# Mutational analysis of an antibody Fv against an RNA polymerase delta domain

The starting design was an antibody Fv modelled across the helices and an adjoining strand-and-loop region of its target, the HTH HARE-type domain of the probable DNA-directed RNA polymerase subunit delta from Pediococcus pentosaceus.

Target sequence: LSMIEVAHAILAKSGEPMAFVDLANAVQSYLDKTDEEFRNRLSQFYTDLNVDGSFISLGENTWGLRTW

Starting design: VH: QLQLQESGPGLVKPSETLTLTCTVSGGSVSDSKYIWVWIRQPPGKGLEWIGHIVLSGNTNYNPSLKSRVTVSVDTSKNQFSLKLNSVAATDTALYYCARALLDDLFGEDTIWGQGTLVTVSS VL: QSALTQPASVSGSPGQSITISCTGTSSDVGEYLDVSWYQQHPGKAPELMIYKDSERASGVSDRFSGSKSGNTASLTISGLQAEDEADYYCSSFNIAMHQVFGGGTKLTVL

The two are predicted to dock like this:
Amino acid sequence: LSMIEVAHAILAKSGEPMAFVDLANAVQSYLDKTDEEFRNRLSQFYTDLNVDGSFISLGENTWGLRTW
Amino acid sequence: QLQLQESGPGLVKPSETLTLTCTVSGGSVSDSKYIWVWIRQPPGKGLEWIGHIVLSGNTNYNPSLKSRVTVSVDTSKNQFSLKLNSVAATDTALYYCARALLDDLFGEDTIWGQGTLVTVSS
Amino acid sequence: QSALTQPASVSGSPGQSITISCTGTSSDVGEYLDVSWYQQHPGKAPELMIYKDSERASGVSDRFSGSKSGNTASLTISGLQAEDEADYYCSSFNIAMHQVFGGGTKLTVL
């Protein structure tokens, strides 16, 4: 699973916006348990959030899903 | 031949608002693959990141300045700007604008402006 | 009080090697974060030397190398030359995607 796929699932489950650092920590915690070969860097995750149409910035690096 | 040029007042009085503009030439501020950045350096001191904006609307600011800082984009003028409220002597610095590639932050494709000195004095 | 800690100064003789350290928390320098190094000569804008911990920017001599172990990044300059005399800054984007800088190291070539 990619970081962006896990982020989508986390936000969908919580139903609430999350600051980038909280979302990143939750994604890393999940992937540490399920994918030991994970090597993605956080800059790529930040890029993916900013370019992916499923996510929307609520300002000050706080993220939610566009479908909300 | 992308170039960034800072412009704004060289002298600002304490408690006033500093506004700086970075004009982008040879490229577009509307290019969503970049972040648009403000960094400063007080005389004789180190570099301090102020904040950045991505065209998606996401802003990110230094926590120590967050309450006083706004970074914005003006696509019609091909510019991005820094507004810093309630300035004090400690805001005296050389101010740089920069462009960094979003997926390679401060990597080889990073471009800096020349810098503009702002002095806060009565 | 910089987020990243560098020695204030380092010196070496022409032809020697020196290393400048850059230490922070795991949130500022950890496994998932990239460290860059900048060189700044007096009166000039900073210039990128190293990015992604160890990649040299175009045109940078192979005398410059970068590495990271744990929460400490290092810039090593071999074969010191007079023109290497400058200020050096480490920088990273931390876990919140805030750019952080070290306080800078003045390199003197004696």
């Amino acid at each position: 699973l990619s970081m962006i796929e896990v982020a989508h699932a986390i936000l969908a489950k919580s139903g609430e916006p999350m600051a980038f650092v909280d979302l990143a920590n939750a994604v890393q915690s999940y992937l540490d348990k399920t994918d030991e070969e994970f090597r993605n860097r956080l800059s790529q995750f930040y890029t993916d959030l900013n370019v992916d149409g499923s996510f929307i910035s609520l300002g000050e690096n706080t993220w939610g899903l566009r479908t909300w | 031949q992308l170039q960034l040029q800072e412009s704004g007042p060289g002298l600002v009085k304490p408690s006033e608002t500093l506004t700086l503009t970075c004009t982008v030439s040879g490229g577009s501020v509307s290019d969503s693959k970049y972040i648009w950045v403000w960094i400063r350096q007080p005389p004789g001191k180190g570099l301090e990141w102020i904040g950045h904006i991505v065209l998606s609307g996401n802003t990110n600011y230094n926590p120590s300045l967050k309450s006083r800082v706004t970074v914005s984009v003006d696509t019609s003028k091909n510019q991005f700007s820094l507004k810093l409220n309630s300035v004090a002597a400690t805001d005296t610095a050389l101010y740089y604008c920069a462009r960094a590639l979003l997926d390679d932050l401060f990597g080889e494709d990073t471009i800096w402006g020349q810098g503009t000195l702002v002095t806060v004095s009565s | 009080q910089s987020a990243l800690t560098q020695p204030a100064s380092v010196s070496g003789s022409p032809g020697q090697s020196i290393t400048i350290s850059c230490t922070g928390t795991s949130s500022d320098v950890g496994e998932y974060l990239d460290v860059s190094w900048y060189q700044q000569h007096p009166g000039k804008a900073p210039e990128l030397m190293i990015y992604k911990d160890s990649e040299r920017a175009s045109g940078v001599s192979d005398r410059f190398s970068g590495s990271k172990s744990g929460n400490t990044a290092s810039l090593t300059i071999s074969g010191l030359q007079a023109e290497d005399e400058a200020d050096y800054y480490c920088s990273s984007f931390n876990i919140a995607m805030h750019q952080v800088f070290g306080g800078g190291t003045k390199l003197t070539v004696l």

Numbering is sequential along each chain; binder residues carry VH or VL, and unprefixed residues belong to the target. In CDR-H2, VH Asn58 hydrogen-bonded to Tyr46, Ser57 and Asn61, while VH Ser56 reached Asn50. CDR-H3 lay over Ser43, Tyr46 and Thr47. VL Ile95 and VL Met97 covered a hydrophobic patch of Phe20, Val21 and Leu42, and VL Asp34 and VL Asp53 formed salt bridges with Arg41.

Each round mutated the best design so far, called the template. All structures and outcomes came from computation, with nothing measured experimentally.

## Round 1

VH S56N/D103E/F106M came out ahead in the prediction and became the template. VH Asn56 bonded to both the side chain and backbone of Asn50, where serine had reached only the side chain, and VH Asn58 also gained a bond to Asn50. VH Glu103 largely withdrew from Thr47, and VH Met106 made no lasting contact. The richer polar network plausibly helped, although no mutation was isolated.

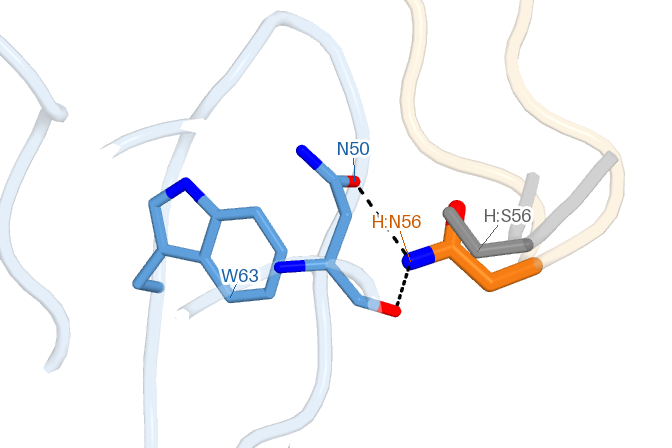
VH S56N beside Asn50 and Trp63, with the old side chain gray, the new one orange and target residues blue. Here and below, any dashes link polar atoms that lie close in one sampled model; a bond that most other predictions lack is treated as absent in the text.

## Round 2

With VH N56T and VL E31Y/I95L, the modelled interaction got weaker. VH Thr56 missed the Asn50 backbone, and VH Asn58 lost its bonds to Asn50 and the Asn61 backbone. VL Leu95 only grazed Val21 and Leu42, against which isoleucine had rested, so either region may have contributed.

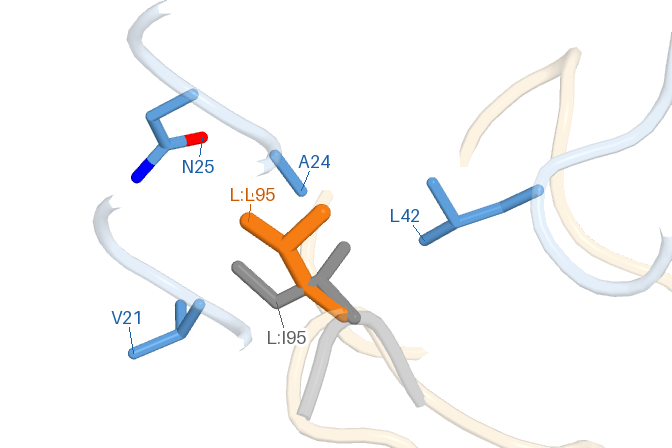
VL I95L with Val21, Ala24, Asn25 and Leu42.

## Round 3

VL D53W alone was predicted to be helpful and was carried forward. It removed a salt bridge to Arg41, and the tryptophan found no stable partner. Elsewhere, VH Tyr61 settled against Glu60 while bonds to Thr47 and Leu42 disappeared. These contacts did not readily explain the gain.

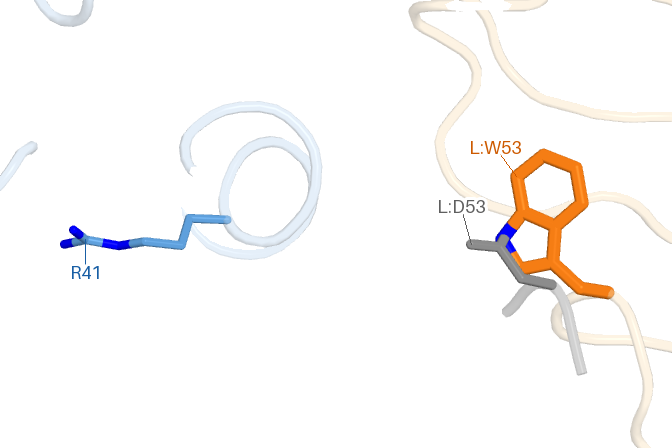
VL D53W shown with Arg41.

## Round 4

VH N58Y/E103S with VL L33V fell far behind in the prediction. VH Tyr58 found new bonds to Arg66 and the Phe55 backbone, but gave up those of the asparagine to Tyr46, Asn50, Ser57 and Asn61. VH Asn56 also released Asn50, suggesting that the bulky ring disturbed its neighbour.

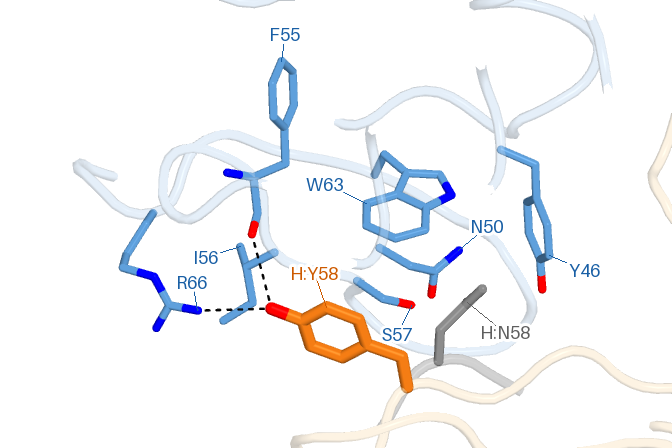
VH N58Y among Tyr46, Asn50, Phe55, Ser57, Trp63 and Arg66.

## Round 5

VH N58S/N60F with VL G30W was predicted to be very harmful. The complex could not be modelled reliably, leaving the new contacts unknown. Both replaced asparagines had hydrogen-bonded to Tyr46, so the loss of polar anchoring was a possible cause.

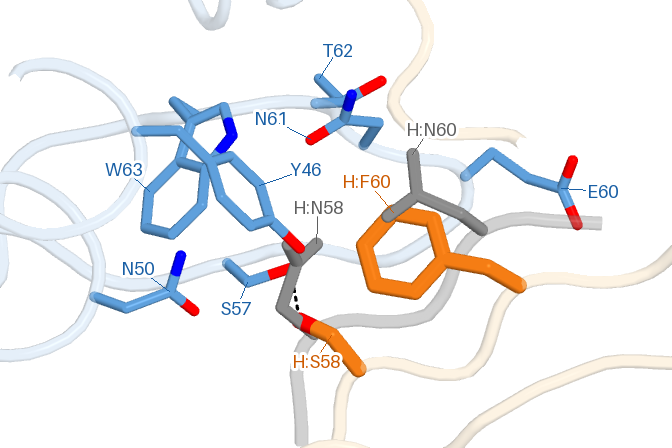
VH N58S/N60F with Tyr46, Asn50, Ser57 and Asn61.

## Round 6

Combining VH N58Y/E103K with VL I95W made the modelled interaction much weaker. VH Tyr58 again displaced the asparagine's network. VL Trp95 extended beyond Leu42 to Asp35, Phe38 and Arg39, but this wider coverage apparently could not compensate.

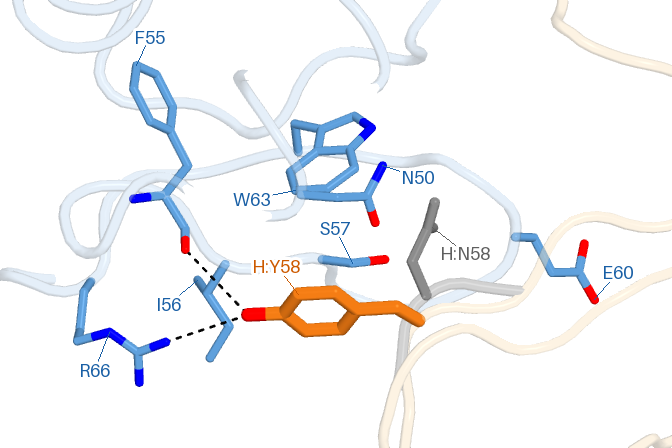
VH N58Y beside Asn50, Phe55, Ile56, Trp63 and Arg66.

## Round 7

VH N56T/A100L with VL L33I came out far behind in the prediction. As in round 2, VH Thr56 lost the Asn50 backbone bond and VH Asn58 lost part of its network. Neither other new residue engaged the target steadily. The short, branched threonine was probably a poor substitute for an amide.

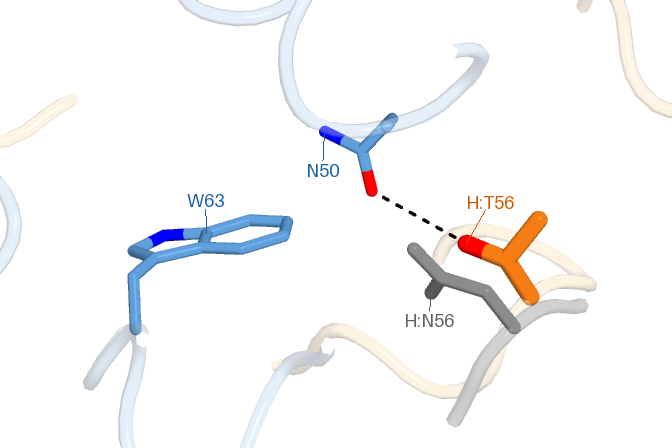
VH N56T next to Asn50 and Trp63.

## Round 8

The prediction placed VH N60E with VL L33T/I95F well behind the template. VH Glu60 bonded to Asn61 in place of Tyr46, VL Thr33 met Leu42, and VL Phe95 spread onto Val21, Ala24, Asn25 and Phe38. A new negative charge near the target's Glu60, or an oversized ring, may have outweighed the added packing.

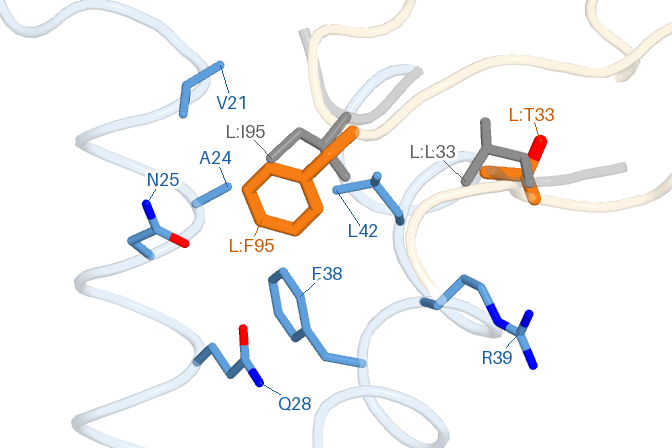
VL L33T/I95F with Val21, Asn25, Phe38 and Leu42.

## Round 9

VH E103K/D109N with VL A96G was predicted to be harmless but brought no gain, so the template stayed. VH residue 103 only brushed Thr47 with either charge, and VH residue 109 had no regular partner. VL Gly96 kept the bond to Asn61, which ran through the binder's backbone and needed no side chain.

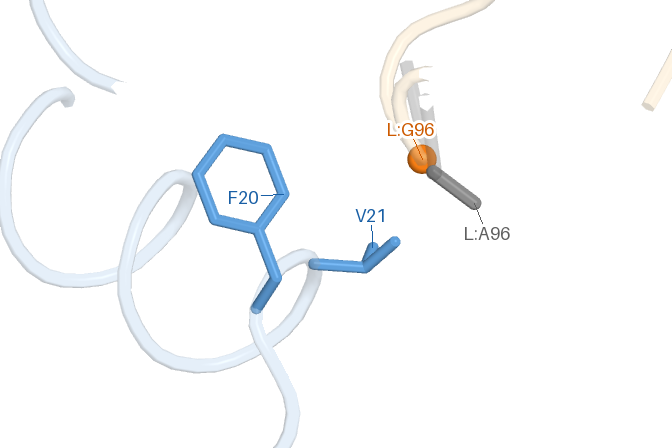
VL A96G near Phe20 and Val21.

## Round 10

VH I35A with VL E31Y/W53D weakened the modelled interaction. VL Tyr31 just reached Glu36, the restored VL Asp53 did not recover its salt bridge, and VH residue 35 held no target contact before or after. The contacts left this result unexplained.

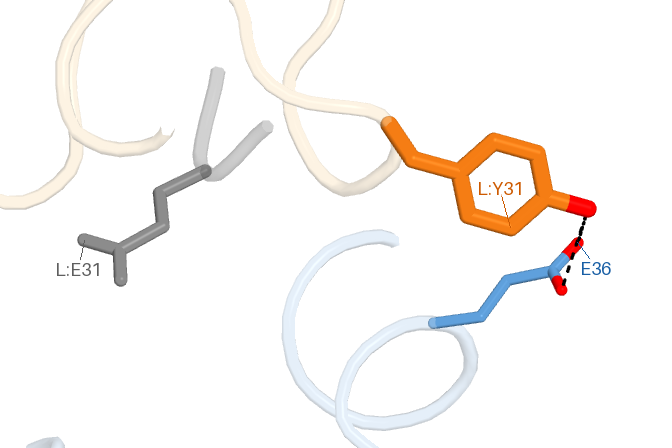
VL E31Y near Glu36, with the old binder laid onto the new pose.

## Round 11

For VH N58S/N60S with VL Y32W, the predicted harm was large. VH Ser58 retained only a bond to Asn50, VH Ser60 disengaged, and VH Thr59 lost its bonds to Glu60. Serine seemed too short to span this site, and new packing of VL Trp32 against Glu36 and Arg39 did not rescue the design.

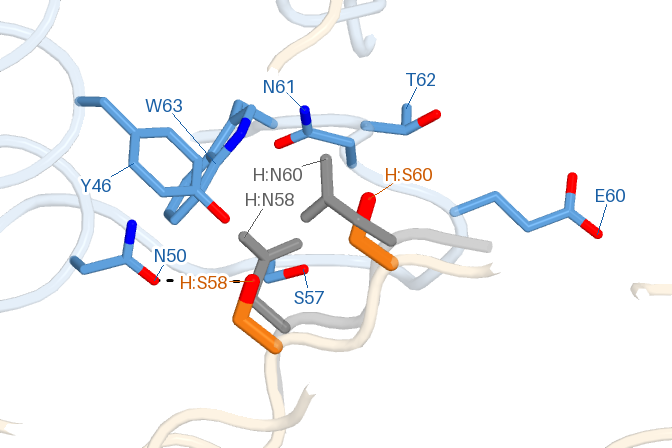
VH N58S/N60S among Tyr46, Asn50, Ser57, Glu60 and Asn61.

## Round 12

The modelled interaction got much weaker with VH N58Q/L105V and VL E31D, and the template was kept. VH Gln58 preserved bonds to Ser57 and Asn61 but not to Tyr46 or Asn50, suggesting that the amide's reach mattered. VH Val105 also lost the leucine's contact with Tyr46, so the cost may have been shared.

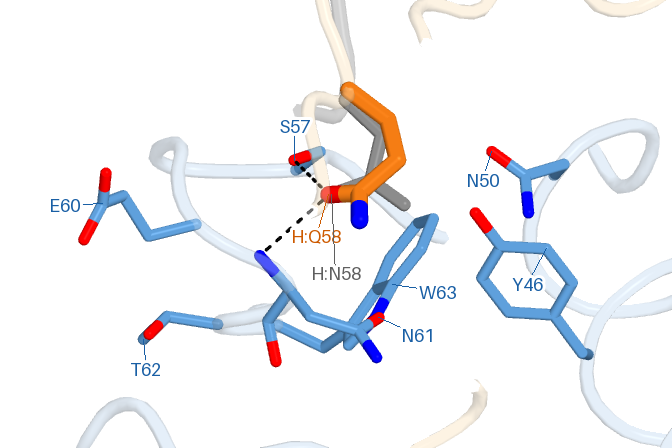
VH N58Q with Tyr46, Asn50, Ser57, Asn61 and Trp63.

## Round 13

VL E31Y/W53D/I95L finished far behind in the prediction, even though VL Asp53 regained its salt bridge to Arg41. VL Tyr31 skimmed Phe38 and Arg41, and VL residue 95 shifted from Leu42 to Val21. Altered branching may have spoiled the fit, but these modest changes did not explain so large a loss.

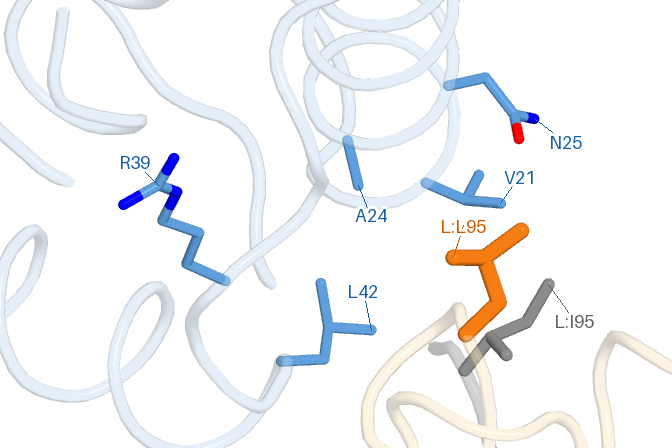
VL I95L beside Val21, Arg39 and Leu42.

## Round 14

VH Y61W with VL E31R/N94D strengthened the modelled interaction and gave a new template. VH Trp61 lost the tyrosine's contact with Glu60, VL Arg31 lightly touched Arg39, and VL Asp94 had no consistent partner. The benefit may have been indirect, since VH His52 now leaned against Tyr46 and VL Met97 against Ser43.

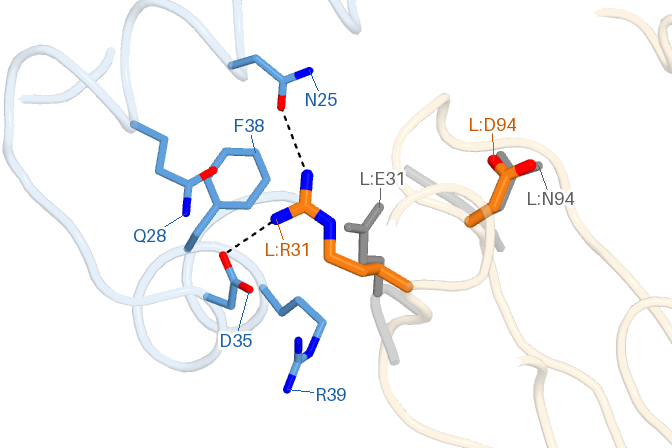
VL E31R/N94D with Gln28, Asp35, Phe38 and Arg39.

## Round 15

VH S32K with VL R31Y/W53D came out about level in the prediction and was not adopted. Only a glancing contact with Arg39 disappeared, and none of the new residues held the target. VL Arg31 and VL Trp53 thus appeared dispensable in this combination.

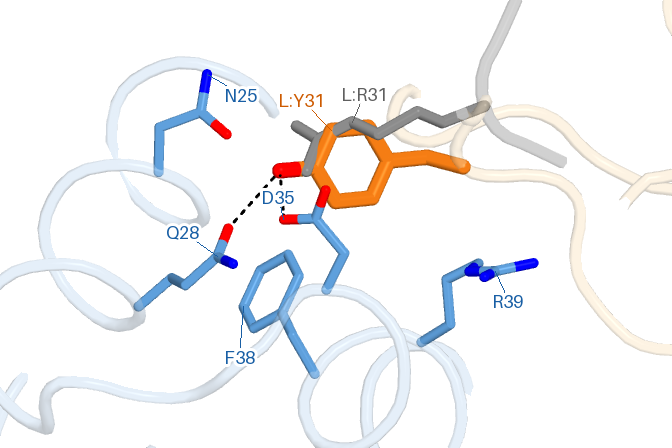
VL R31Y shown with Asp35, Phe38 and Arg39.

## Round 16

VH N58R with VL R31Y/Y32F was predicted to be strongly harmful. VH Arg58 traded the asparagine's bonds for the backbones of Leu49, Asn50 and Phe55, and brought a probably repulsive charge close to Arg66. VH Asn56 let go of Asn50, and VL residue 32 lost its backbone bond to Arg39.

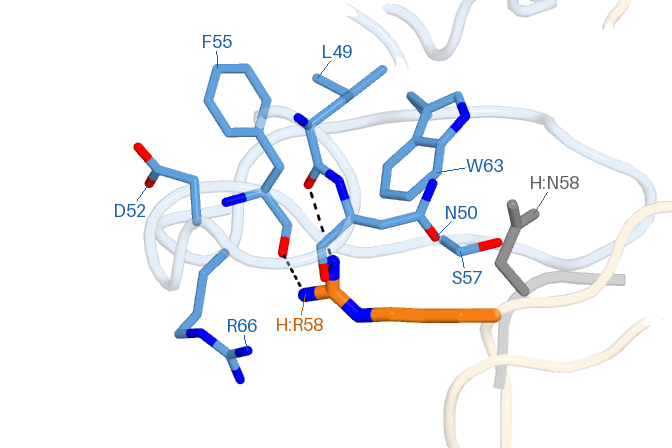
VH N58R among Leu49, Asn50, Phe55 and Arg66.

## Round 17

VH N58Y on its own left the modelled interaction far weaker. The ring still lay against Ser57 and Trp63 but made no hydrogen bonds to the target, and VH Asn56 lost a bond to Asn50. This mutation was therefore sufficient for a large predicted loss like those of rounds 4 and 6.

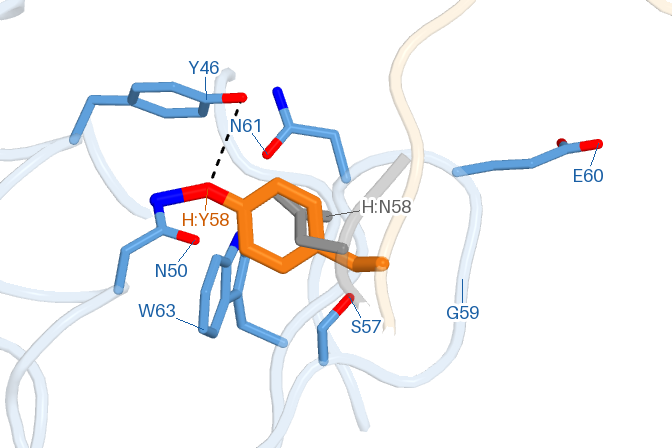
VH N58Y with Tyr46, Asn50, Ser57, Asn61 and Trp63.

## Round 18

VH H52N with VL R31D/M97T trailed far behind in the prediction. VH Asn52 lost both the bond and the packing that histidine had made with Tyr46. VL Thr97 gained a bond to Asn61 but uncovered Leu42 and Ser43. Either smaller side chain could have loosened the hold on this helix.

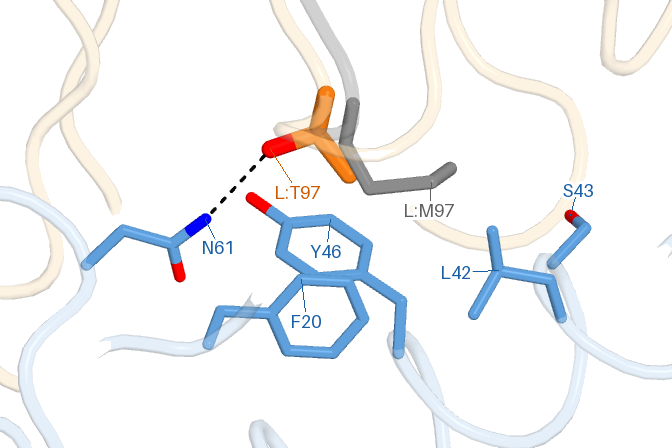
VL M97T beside Phe20, Leu42, Ser43, Tyr46 and Asn61.

## The final design and the target's preferences

The round 14 template was the best overall and came out far ahead of the start in the prediction. It carried VH S56N/Y61W/D103E/F106M and VL E31R/D53W/N94D.

Final design: VH: QLQLQESGPGLVKPSETLTLTCTVSGGSVSDSKYIWVWIRQPPGKGLEWIGHIVLNGNTNWNPSLKSRVTVSVDTSKNQFSLKLNSVAATDTALYYCARALLEDLMGEDTIWGQGTLVTVSS VL: QSALTQPASVSGSPGQSITISCTGTSSDVGRYLDVSWYQQHPGKAPELMIYKWSERASGVSDRFSGSKSGNTASLTISGLQAEDEADYYCSSFDIAMHQVFGGGTKLTVL

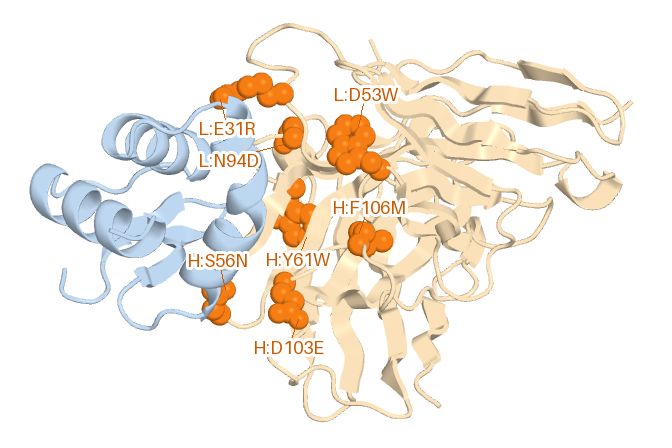
The final complex, with the target pale blue, the binder pale orange and side chains that differ from the start as orange spheres.

Above all, the predictions favored compact, neutral amides in CDR-H2. VH Asn58 linked Tyr46, Asn50, Ser57 and Asn61, supported by VH Asn56 on Asn50 and VH Asn60 against Asn61. Every design with tyrosine, serine, glutamine or arginine at VH 58 fell far behind, although only tyrosine was tested alone.

On the evidence of combined mutations, the predictions also favored keeping Tyr46 enclosed by VH His52, VH Leu105 and VL Met97, and covering Phe20, Val21 and Leu42 with the medium-sized hydrophobic side chains of VL Ile95 and VL Met97. They argued against threonine at VH 56, smaller residues around Tyr46, and leucine or aromatic rings at VL 95. Peripheral positions such as VH 103 appeared more tolerant, and a salt bridge to Arg41 was not needed for the best predicted binding.